# Designing a minibinder against the lambda side tail fibre

The target is side tail fibre repeat 2, from a protein annotated as bacteriophage lambda Stf in an uncultured Caudovirales phage. The sequence may represent a single domain.

Target sequence: MAVKTFTSATLSSSDTNTYLANSGLVYVTSATVGTGVASVTVSSAFSSTYDNYKIIMSGGTCSAGAIVTMTIGGSATGYYGILMYATYVSATPLAAAISNGTNMPYLGGCGTAGQAIVADFDLCNPYLAQYSRIVGAQYSDSSYYGTTQGEHRVATSYSSFSLATNTGTMTGGTITVYGYRKA

Starting minibinder, 90 residues: MTFSERLDEAFRTAKSDEEFDARLEEIAKDAKAKGSGYLSNPPTKHAIRELFKAKREGKFTQEHLEMMRYYIEQLAASAGETASYKISAN

Backbone model:
């Protein structure tokens, strides 16, 4: 693989698209959340262009304290994982298991006293006919903090996903999908 | 009593960790049956149990009080209630 050397202080739009737009995380798509909704589907999020994705949800509010959950391709089975967490009150490490769940929980959260919705996770292989793998931060309503690692144990190719709260509704903000450059 | 009033009362009056745990679980179950899933989240319940333990151990701070009031408010919001609480630091 050769290093690209630019011979001008001004890049063409072709060179910008070819060499800068593909230099790491690449914007794929986004969805706005809406008002008072229980879930949001992001269509055409995954394709053969990328194997691995970063998903960020931010800027919105919840009607009540909640966690963010995900389904991939509308699949309501086969989610496995562990949340490793602690409260800052004791900082005692704890775990919560997900065993053949209907969604992947603990991928974000919100509360009503300044805790806007945040979700921030990596999703690996959702378009490949392999188990999709998930690593993310759990942000709660400021009650606890942790990390979630898991998988969807269904070897199916998916192009879409949905984020929801476990209770209440969401208003405002954006879900953004980035692809990790393959080569 | 509203769900948030039940949580407040359980926090103020329970005499042991075991009694508080039992009352918290009953509140969570009843609230979920009425459409409020806030307390059905195990890490949320654990955070609340840690505050009760701090109170029983004589380590309850003003910051802990504000956190406990916050949980009561979140339960009330989730259940469509107006929050009400009597807990204090003193």
């Amino acid at each position: 693989m050769a290093v690209k050397t630019f011979t001008s202080a001004t890049l063409s739009s072709s060179d910008t698209n070819t060499y800068l737009a593909n230099s790491g995380l690449v914007y794929v798509t986004s969805a706005t959340v809406g008002t008072g909704v229980a879930s949001v589907t992001v269509s055409s999020a995954f394709s053969s262009t990328y194997d691995n994705y970063k998903i960020i949800m931010s800027g919105g509010t919840c009607s009540a304290g909640a966690i963010v959950t995900m389904t991939i391709g509308g699949s309501a089975t086969g989610y496995y994982g562990i949340l490793m967490y602690a409260t800052y009150v004791s900082a005692t490490p704890l775990a919560a298991a997900i065993s053949n769940g209907t969604n992947m929980p603990y991928l974000g959260g919100c509360g009503t006293a300044g805790q806007a919705i945040v979700a921030d996770f990596d999703l690996c292989n959702p378009y490949l006919a392999q188990y999709s793998r998930i690593v993310g931060a759990q942000y709660s309503d400021s009650s606890y903090y942790g990390t979630t690692q898991g998988e969807h144990r269904v070897a199916t190719s998916y192009s879409s996903f949905s984020l929801a709260t476990n209770t209440g509704t969401m208003t405002g903000g954006t879900i953004t999908v980035y692809g990790y450059r393959k080569a | 009593m509203t769900f948030s009033e039940r949580l407040d009362e359980a926090f103020r009056t329970a005499k042991s960790d075991e009694e508080f745990d039992a009352r918290l679980e009953e509140i969570a179950k009843d609230a979920k049956a009425k459409g409020s899933g806030y307390l059905s989240n195990p890490p949320t319940k654990h955070a609340i149990r840690e505050l009760f333990k701090a109170k029983r151990e004589g380590k309850f701070t003003q910051e802990h009080l504000e956190m406990m009031r916050y949980y009561i408010e979140q339960l009330a919001a989730s259940a469509g209630e107006t929050a009400s609480y009597k807990i204090s630091a003193n």

The site combines strand residues such as target Tyr85 and Leu94 with loops carrying target Val89, Asp141, Tyr144 and Thr167. The binder meets it with its third and fourth helices and the loop preceding the third. Every structure and binding effect described here is a computational prediction, not a measurement.

Each variant is built from, and compared with, the best design so far, called the reference. Swaps are always in the binder.

## 1. Pro42 to Ile

Pro42, in the third helix, only grazes target Tyr106. Per the model, swapping it for Ile probably boosts affinity, and this variant becomes the reference.

Ile42 itself only brushes target Tyr85, Ala96 and Tyr106. However, binder Pro43 gains packing on target Leu83, binder His46 a hydrogen bond to target Tyr85, and binder Glu63 contact with target Val89. Binder Asn41 loses its bond to target Tyr106, and binder His46 leaves target Leu94. The benefit may come from reseating the helix.

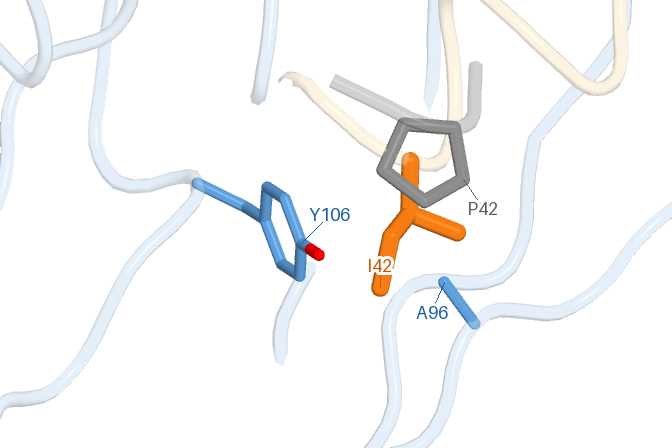
The Pro42 to Ile swap, with the old side chain gray, the new one orange, and target Ala96 and Tyr106 blue. Dashes in these pictures mark polar contacts in a single prediction; the discussion ignores those that don't recur across predictions.

## 2. Tyr38 to Phe

Tyr38, in the loop, packs against target Gly65 and Asp141 and hydrogen-bonds to the latter. The swap appears to compromise predicted binding and is dropped.

Phe38 keeps only the Gly65 contact, and binder Tyr71 loses its bond to the backbone of target Ser143. Phe is Tyr without the hydroxyl, so that group's bond to the target carboxylate probably matters.

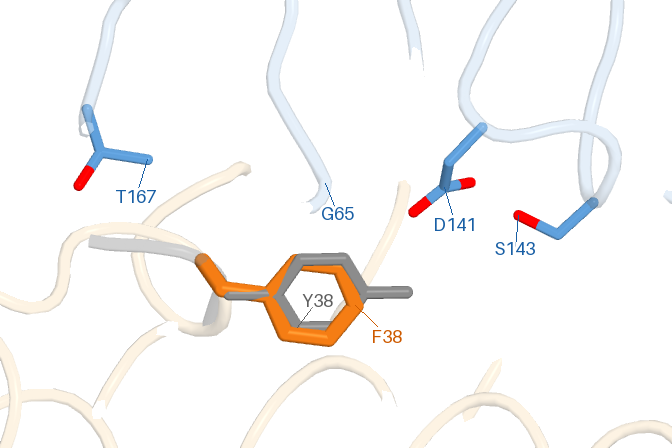
Tyr38 to Phe, near target Gly65 and Asp141.

## 3. Tyr38 to Phe and Tyr71 to Val

Tyr38 engages target Gly65 and Asp141, while Tyr71, in the fourth helix, rests on target Ser143 and bonds to its backbone. Our model estimates that the pair greatly diminishes binding, so the reference stands.

No reliable pose emerges. Since Phe38 alone costs less, Val71 seems to add damage, perhaps because a short, beta-branched side chain suits a helix poorly.

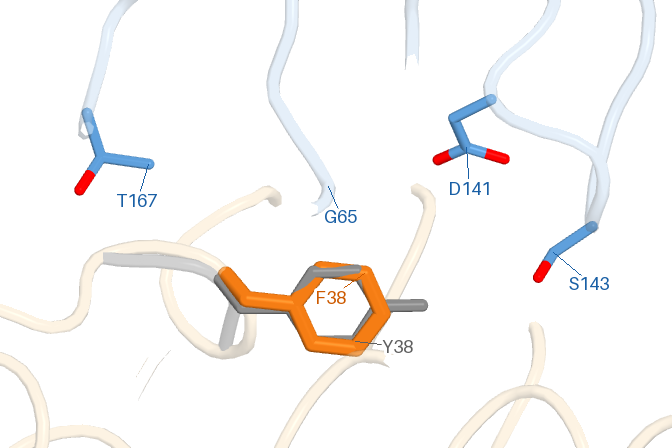
The Tyr38 to Phe swap in this pair, with target Gly65, Asp141 and Ser143.

## 4. His64 to Tyr and Tyr70 to Met

In the fourth helix, His64 contacts target Val89. Tyr70 lies against target Asp141 and Ser143 and bonds to the backbone of that Asp141. Modelled with the target, this variant is seemingly a far weaker binder, and is discarded.

The model cannot place it with confidence. Met lacks the ring and hydroxyl of Tyr70, a plausible cause, but Tyr64 could also be responsible.

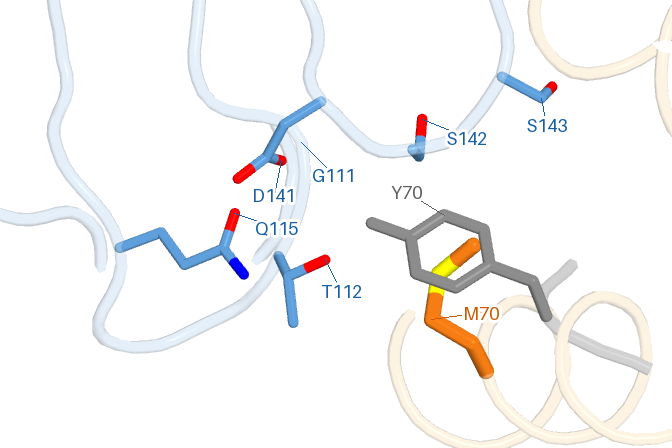
Tyr70 to Met, near target Gln115, Asp141 and Ser143.

## 5. Asn41 to Gln and Leu51 to Asn

Asn41, in the loop, hydrogen-bonds to target Tyr144, and Leu51, in the third helix, skims target Val89. Per the model, these swaps probably lower affinity sharply. Neither is kept.

Gln41 retains the bond and reaches target Ile67, while Asn51 still skims target Val89. Some contacts form elsewhere, but binder Met67 leaves target Thr87, and binder Tyr70 and Tyr71 loosen their hold on target Ser143. The longer amide may shift the binder, or losing hydrophobic Leu51 may unsettle its fold.

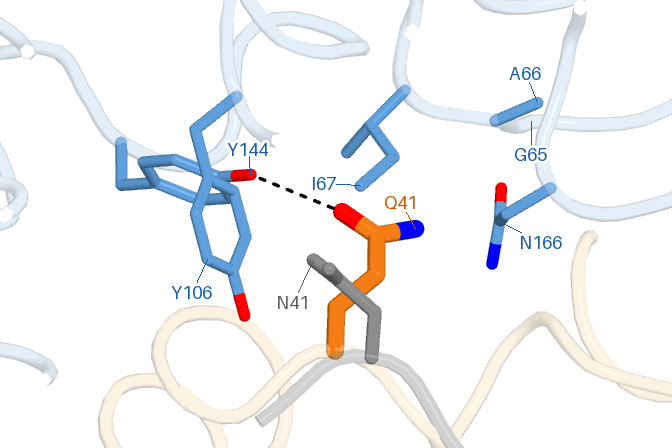
Asn41 to Gln, among target Ile67, Tyr106 and Tyr144.

## 6. Asn41 to Asp and His46 to Asn

Asn41 bonds to target Tyr144, and His46, in the third helix, to target Tyr85. In the prediction, the pair appears neutral, leaving the reference in place.

Both bonds survive and Asp41 also packs on target Tyr144, although binder Tyr70 slips off target Ser143. Compact polar groups able to pair with a tyrosine hydroxyl seem sufficient here.

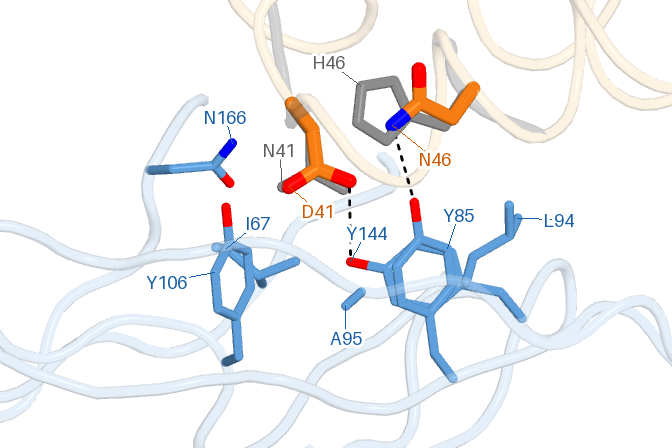
Asn41 to Asp and His46 to Asn, with target Tyr85 and Tyr144.

## 7. Pro43 to Arg and Glu50 to Lys

In the third helix, Pro43 nestles among target Leu83, Tyr85, Tyr106 and Tyr144, and Glu50 leans on target Leu94. Our model estimates a large loss of binding, and both swaps are dropped.

There is no trustworthy pose. Long, charged Arg is probably a poor fit for this hydrophobic, aromatic cluster, though the charge reversal at binder position 50 may contribute.

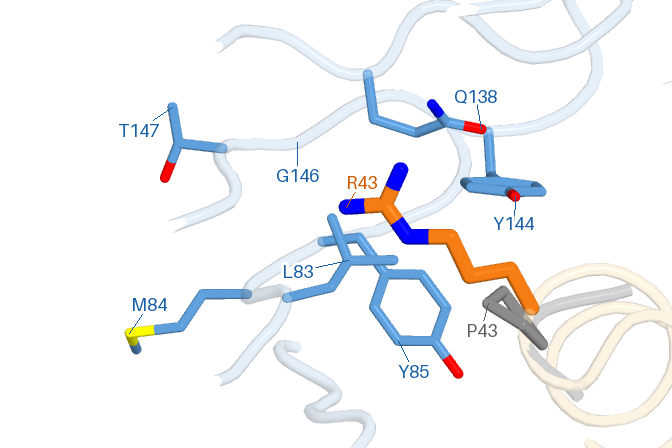
Pro43 to Arg, with the variant laid onto the reference pose near target Leu83, Tyr85 and Tyr144.

## 8. Asn41 to Tyr and Met67 to Gln

Asn41 bonds to target Tyr144, while Met67, in the fourth helix, spans target Thr87, Tyr88, Val89 and Ser143. The modelled variant looks like a much weaker binder and is set aside.

Tyr41 trades the bond for packing on target Ile67 and Asn166. Gln67 touches only target Tyr88, now with a hydrogen bond, and binder Glu63 leaves target Val89. Either the lost loop bond or the reduced nonpolar coverage could explain the drop.

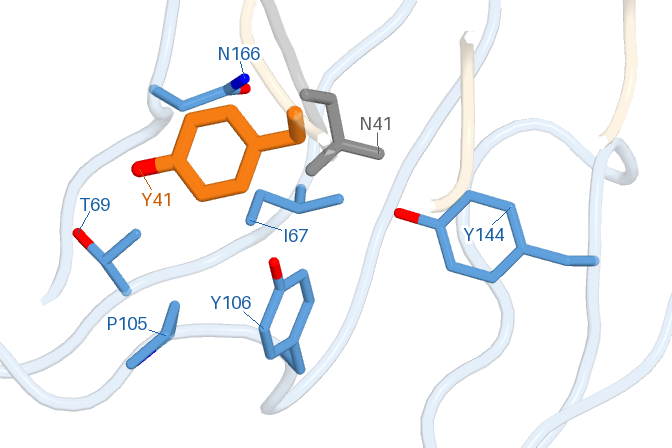
Asn41 to Tyr, near target Ile67, Tyr144 and Asn166.

## 9. Thr44 to Val and His64 to Trp

Thr44, in the third helix, grazes target Tyr144, and His64 sits against target Val89. Per the model, the pair probably lowers affinity substantially, so the reference is unchanged.

The binder adopts a different pose. Trp64 contacts target Ser99 and Asn100 and bonds to the former's backbone, while Val44 brushes target Tyr85. A bulky ring may not fit beside target Val89, but neither this variant nor variant 4 isolates that effect.

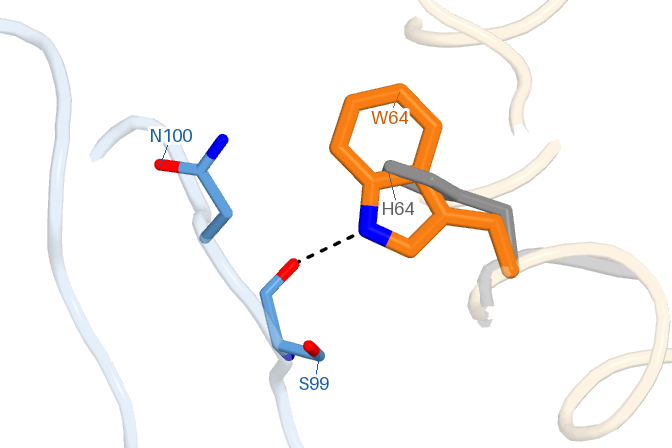
His64 to Trp, with the reference binder laid onto the new pose beside target Ser99 and Asn100.

## 10. Gly37 to Asn

Gly37, in the loop, bonds through its backbone to target Thr167. The swap appears neutral for predicted binding and is not carried forward.

Asn37 keeps that bond and adds another to the backbone of target Asn166. An extra hydrogen bond may bring little when it merely replaces bonds to water.

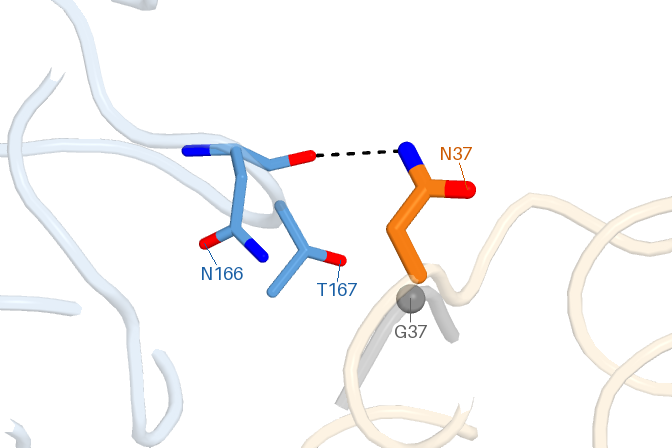
Gly37 to Asn, beside target Asn166 and Thr167.

## 11. Asn41 to Ser and Gln74 to Met

Asn41 bonds to target Tyr144, and Gln74, in the fourth helix, to target Thr112. Our model estimates that the pair markedly diminishes binding, and neither swap stays.

Both bonds disappear, as does that from binder Tyr71 to the backbone of target Ser143. Ser41 makes only glancing contacts, and Met74 packs on target Gly111, Thr112 and Asp141. Nonpolar packing apparently fails to compensate on this polar surface.

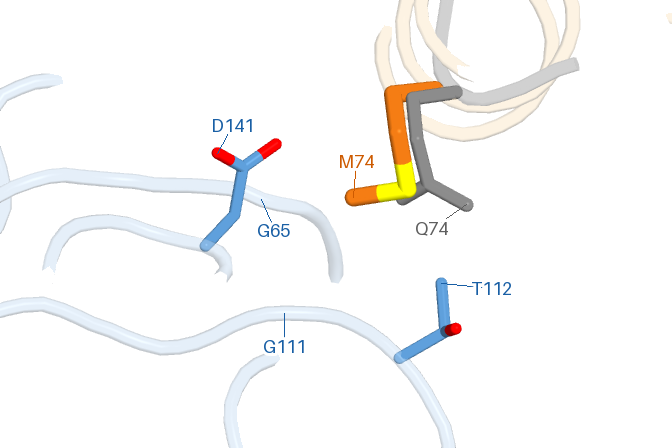
Gln74 to Met, with target Gly111, Thr112 and Asp141.

## 12. Tyr38 to Glu and Thr44 to Phe

Tyr38 covers target Gly65 and bonds to target Asp141, while Thr44 lightly touches target Tyr144. As modelled, this variant seemingly binds far more weakly, and it is discarded.

Its placement is too uncertain to read contacts. Glu38 might be repelled by target Asp141, and Phe44 might crowd the interface.

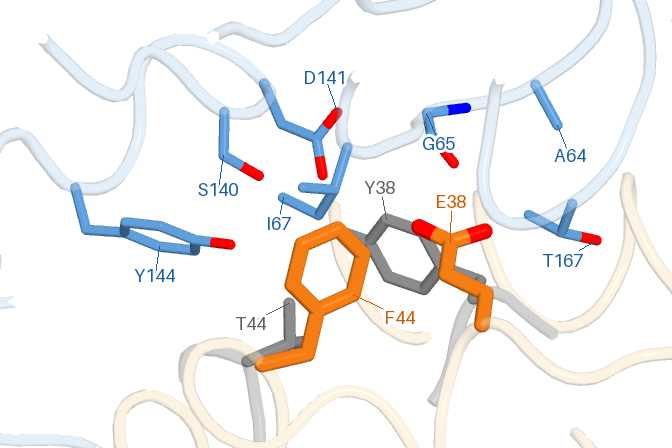
Tyr38 to Glu and Thr44 to Phe, with target Gly65, Asp141 and Tyr144.

## 13. Glu63 to Lys

Glu63, in the fourth helix, rests on target Val89. Per the model, the swap probably does not alter affinity, so the reference keeps Glu.

Lys63 makes the same contact. It likely depends on the hydrocarbon stem both side chains share, whatever the terminal charge.

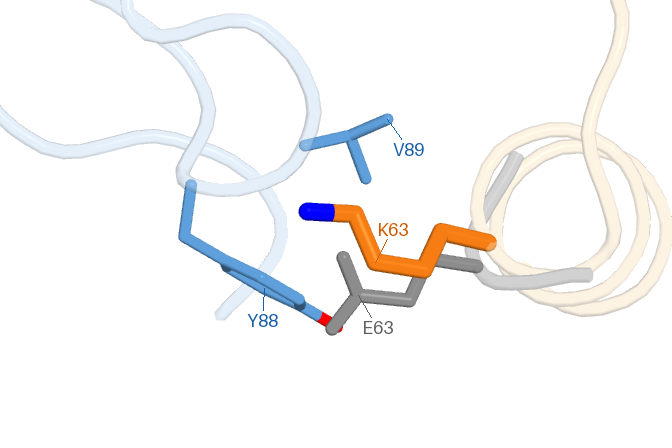
Glu63 to Lys, next to target Tyr88 and Val89.

## 14. Ala47 to Ile and Glu50 to Gln

In the third helix, Ala47 scarcely reaches target Thr87, and Glu50 lies against target Leu94. The pair appears to boost predicted binding, and both swaps join Ile42 in the new reference.

Ile47 packs against target Tyr85, Thr87 and Tyr144. Gln50 keeps the Leu94 contact and bonds to target Ser90. Binder Tyr70 gains a bond to target Asp141, while binder Met67 leaves target Thr87 and binder Tyr71 loses its bond to the backbone of target Ser143. Filling space between aromatic rings and adding a polar partner could both help, and their effects cannot be separated.

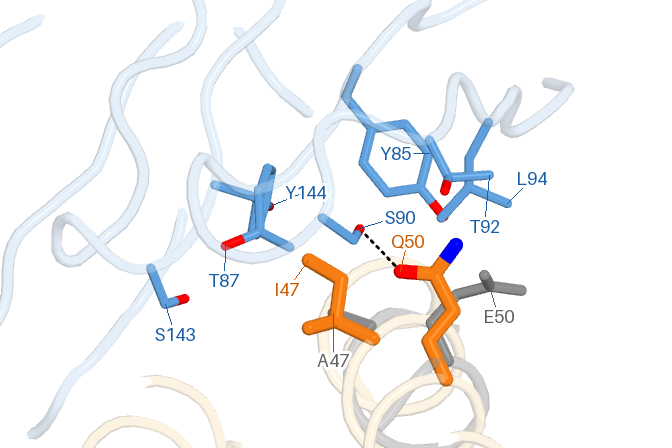
Ala47 to Ile and Glu50 to Gln, with target Tyr85, Thr87, Ser90, Leu94 and Tyr144.

## 15. Ser78 to Val

Ser78, in the fourth helix, just brushes target Ala64. Our model estimates that the swap severely diminishes binding, and it is dropped.

Val78 packs on target Ala64 with no other contact changes, so the contacts do not explain the loss. Beta-branching may strain the helix.

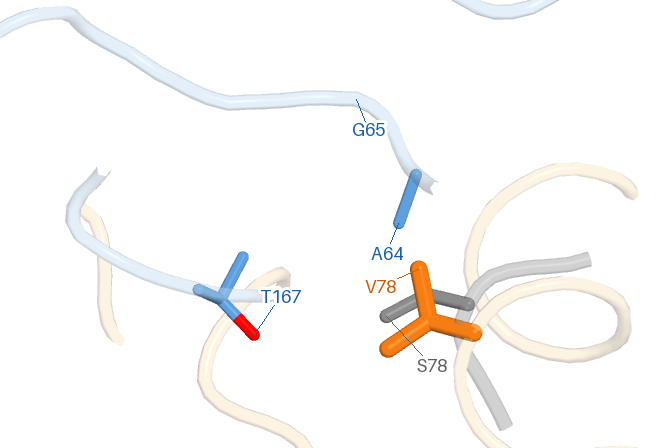
Ser78 to Val, near target Ala64 and Gly65.

## 16. Tyr71 to Leu

In the current reference, Tyr71 packs on target Ser143 and hydrogen-bonds to it. The modelled variant is seemingly no different as a binder, so Tyr stays.

Leu71 only grazes target Asp141 and Ser143. Binder Tyr70 gives up a bond to target Asp141 and packing on target Ser143, but bonds to target Gln115, and binder Gln74 bonds to the backbone of target Thr112. These neighbours may compensate, and Leu suits a helix better than the Val of variant 3.

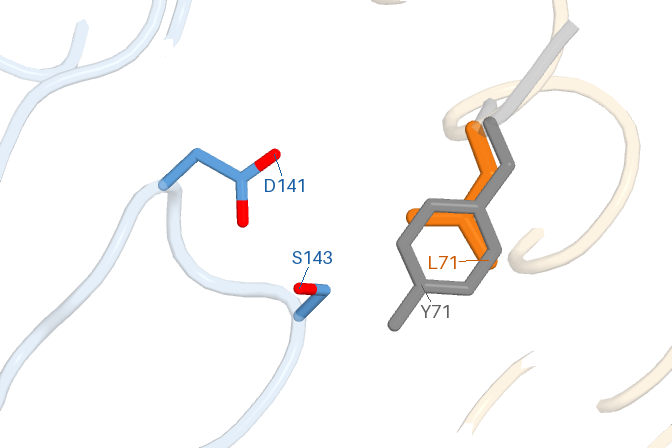
Tyr71 to Leu, beside target Asp141 and Ser143.

## The resulting design

The best design is variant 14, carrying Pro42 to Ile, Ala47 to Ile and Glu50 to Gln. It is predicted to bind far better than the starting design, with a confidently modelled interface.

Final sequence: MTFSERLDEAFRTAKSDEEFDARLEEIAKDAKAKGSGYLSNIPTKHIIRQLFKAKREGKFTQEHLEMMRYYIEQLAASAGETASYKISAN

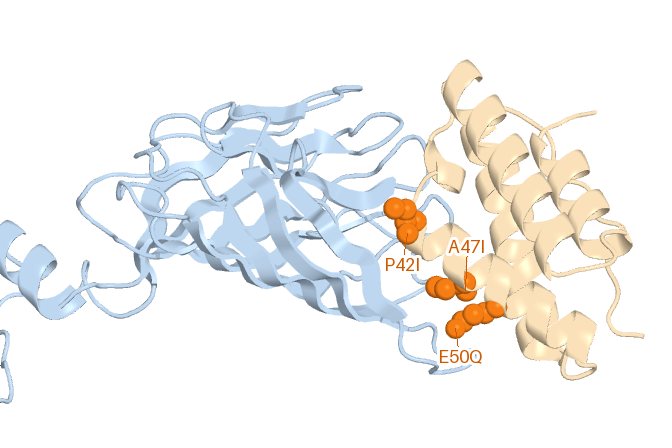
The whole final complex, with the target pale blue, the binder pale orange, and side chains that differ from the start as orange spheres.

## What this target wants from a binder

The predictions favor nonpolar side chains against the patch around target Tyr85 and Tyr144, supplied by binder Pro43 and Ile47 with Ile42 alongside. Binder Met67 extends this coverage to target Tyr88 and Val89.

Around that patch, they favor hydrogen-bonding groups. The clearest case is the hydroxyl of binder Tyr38 at target Asp141, which binder Tyr70 also engages. Short polar residues suit binder positions 41 and 46, facing target Tyr144 and Tyr85, while Gln50 and Gln74 pair with target Ser90 and Thr112. Binder positions 37, 63 and 71 tolerate Asn, Lys and Leu, respectively, without predicted gain.

The predictions argue against Phe at binder position 38 and Val at 78. Less certainly, because these swaps came in pairs, they disfavor charge at 38 or 43, large rings at 64, replacing Tyr70, Met67 or Gln74, and moving away from Asn or Asp at 41.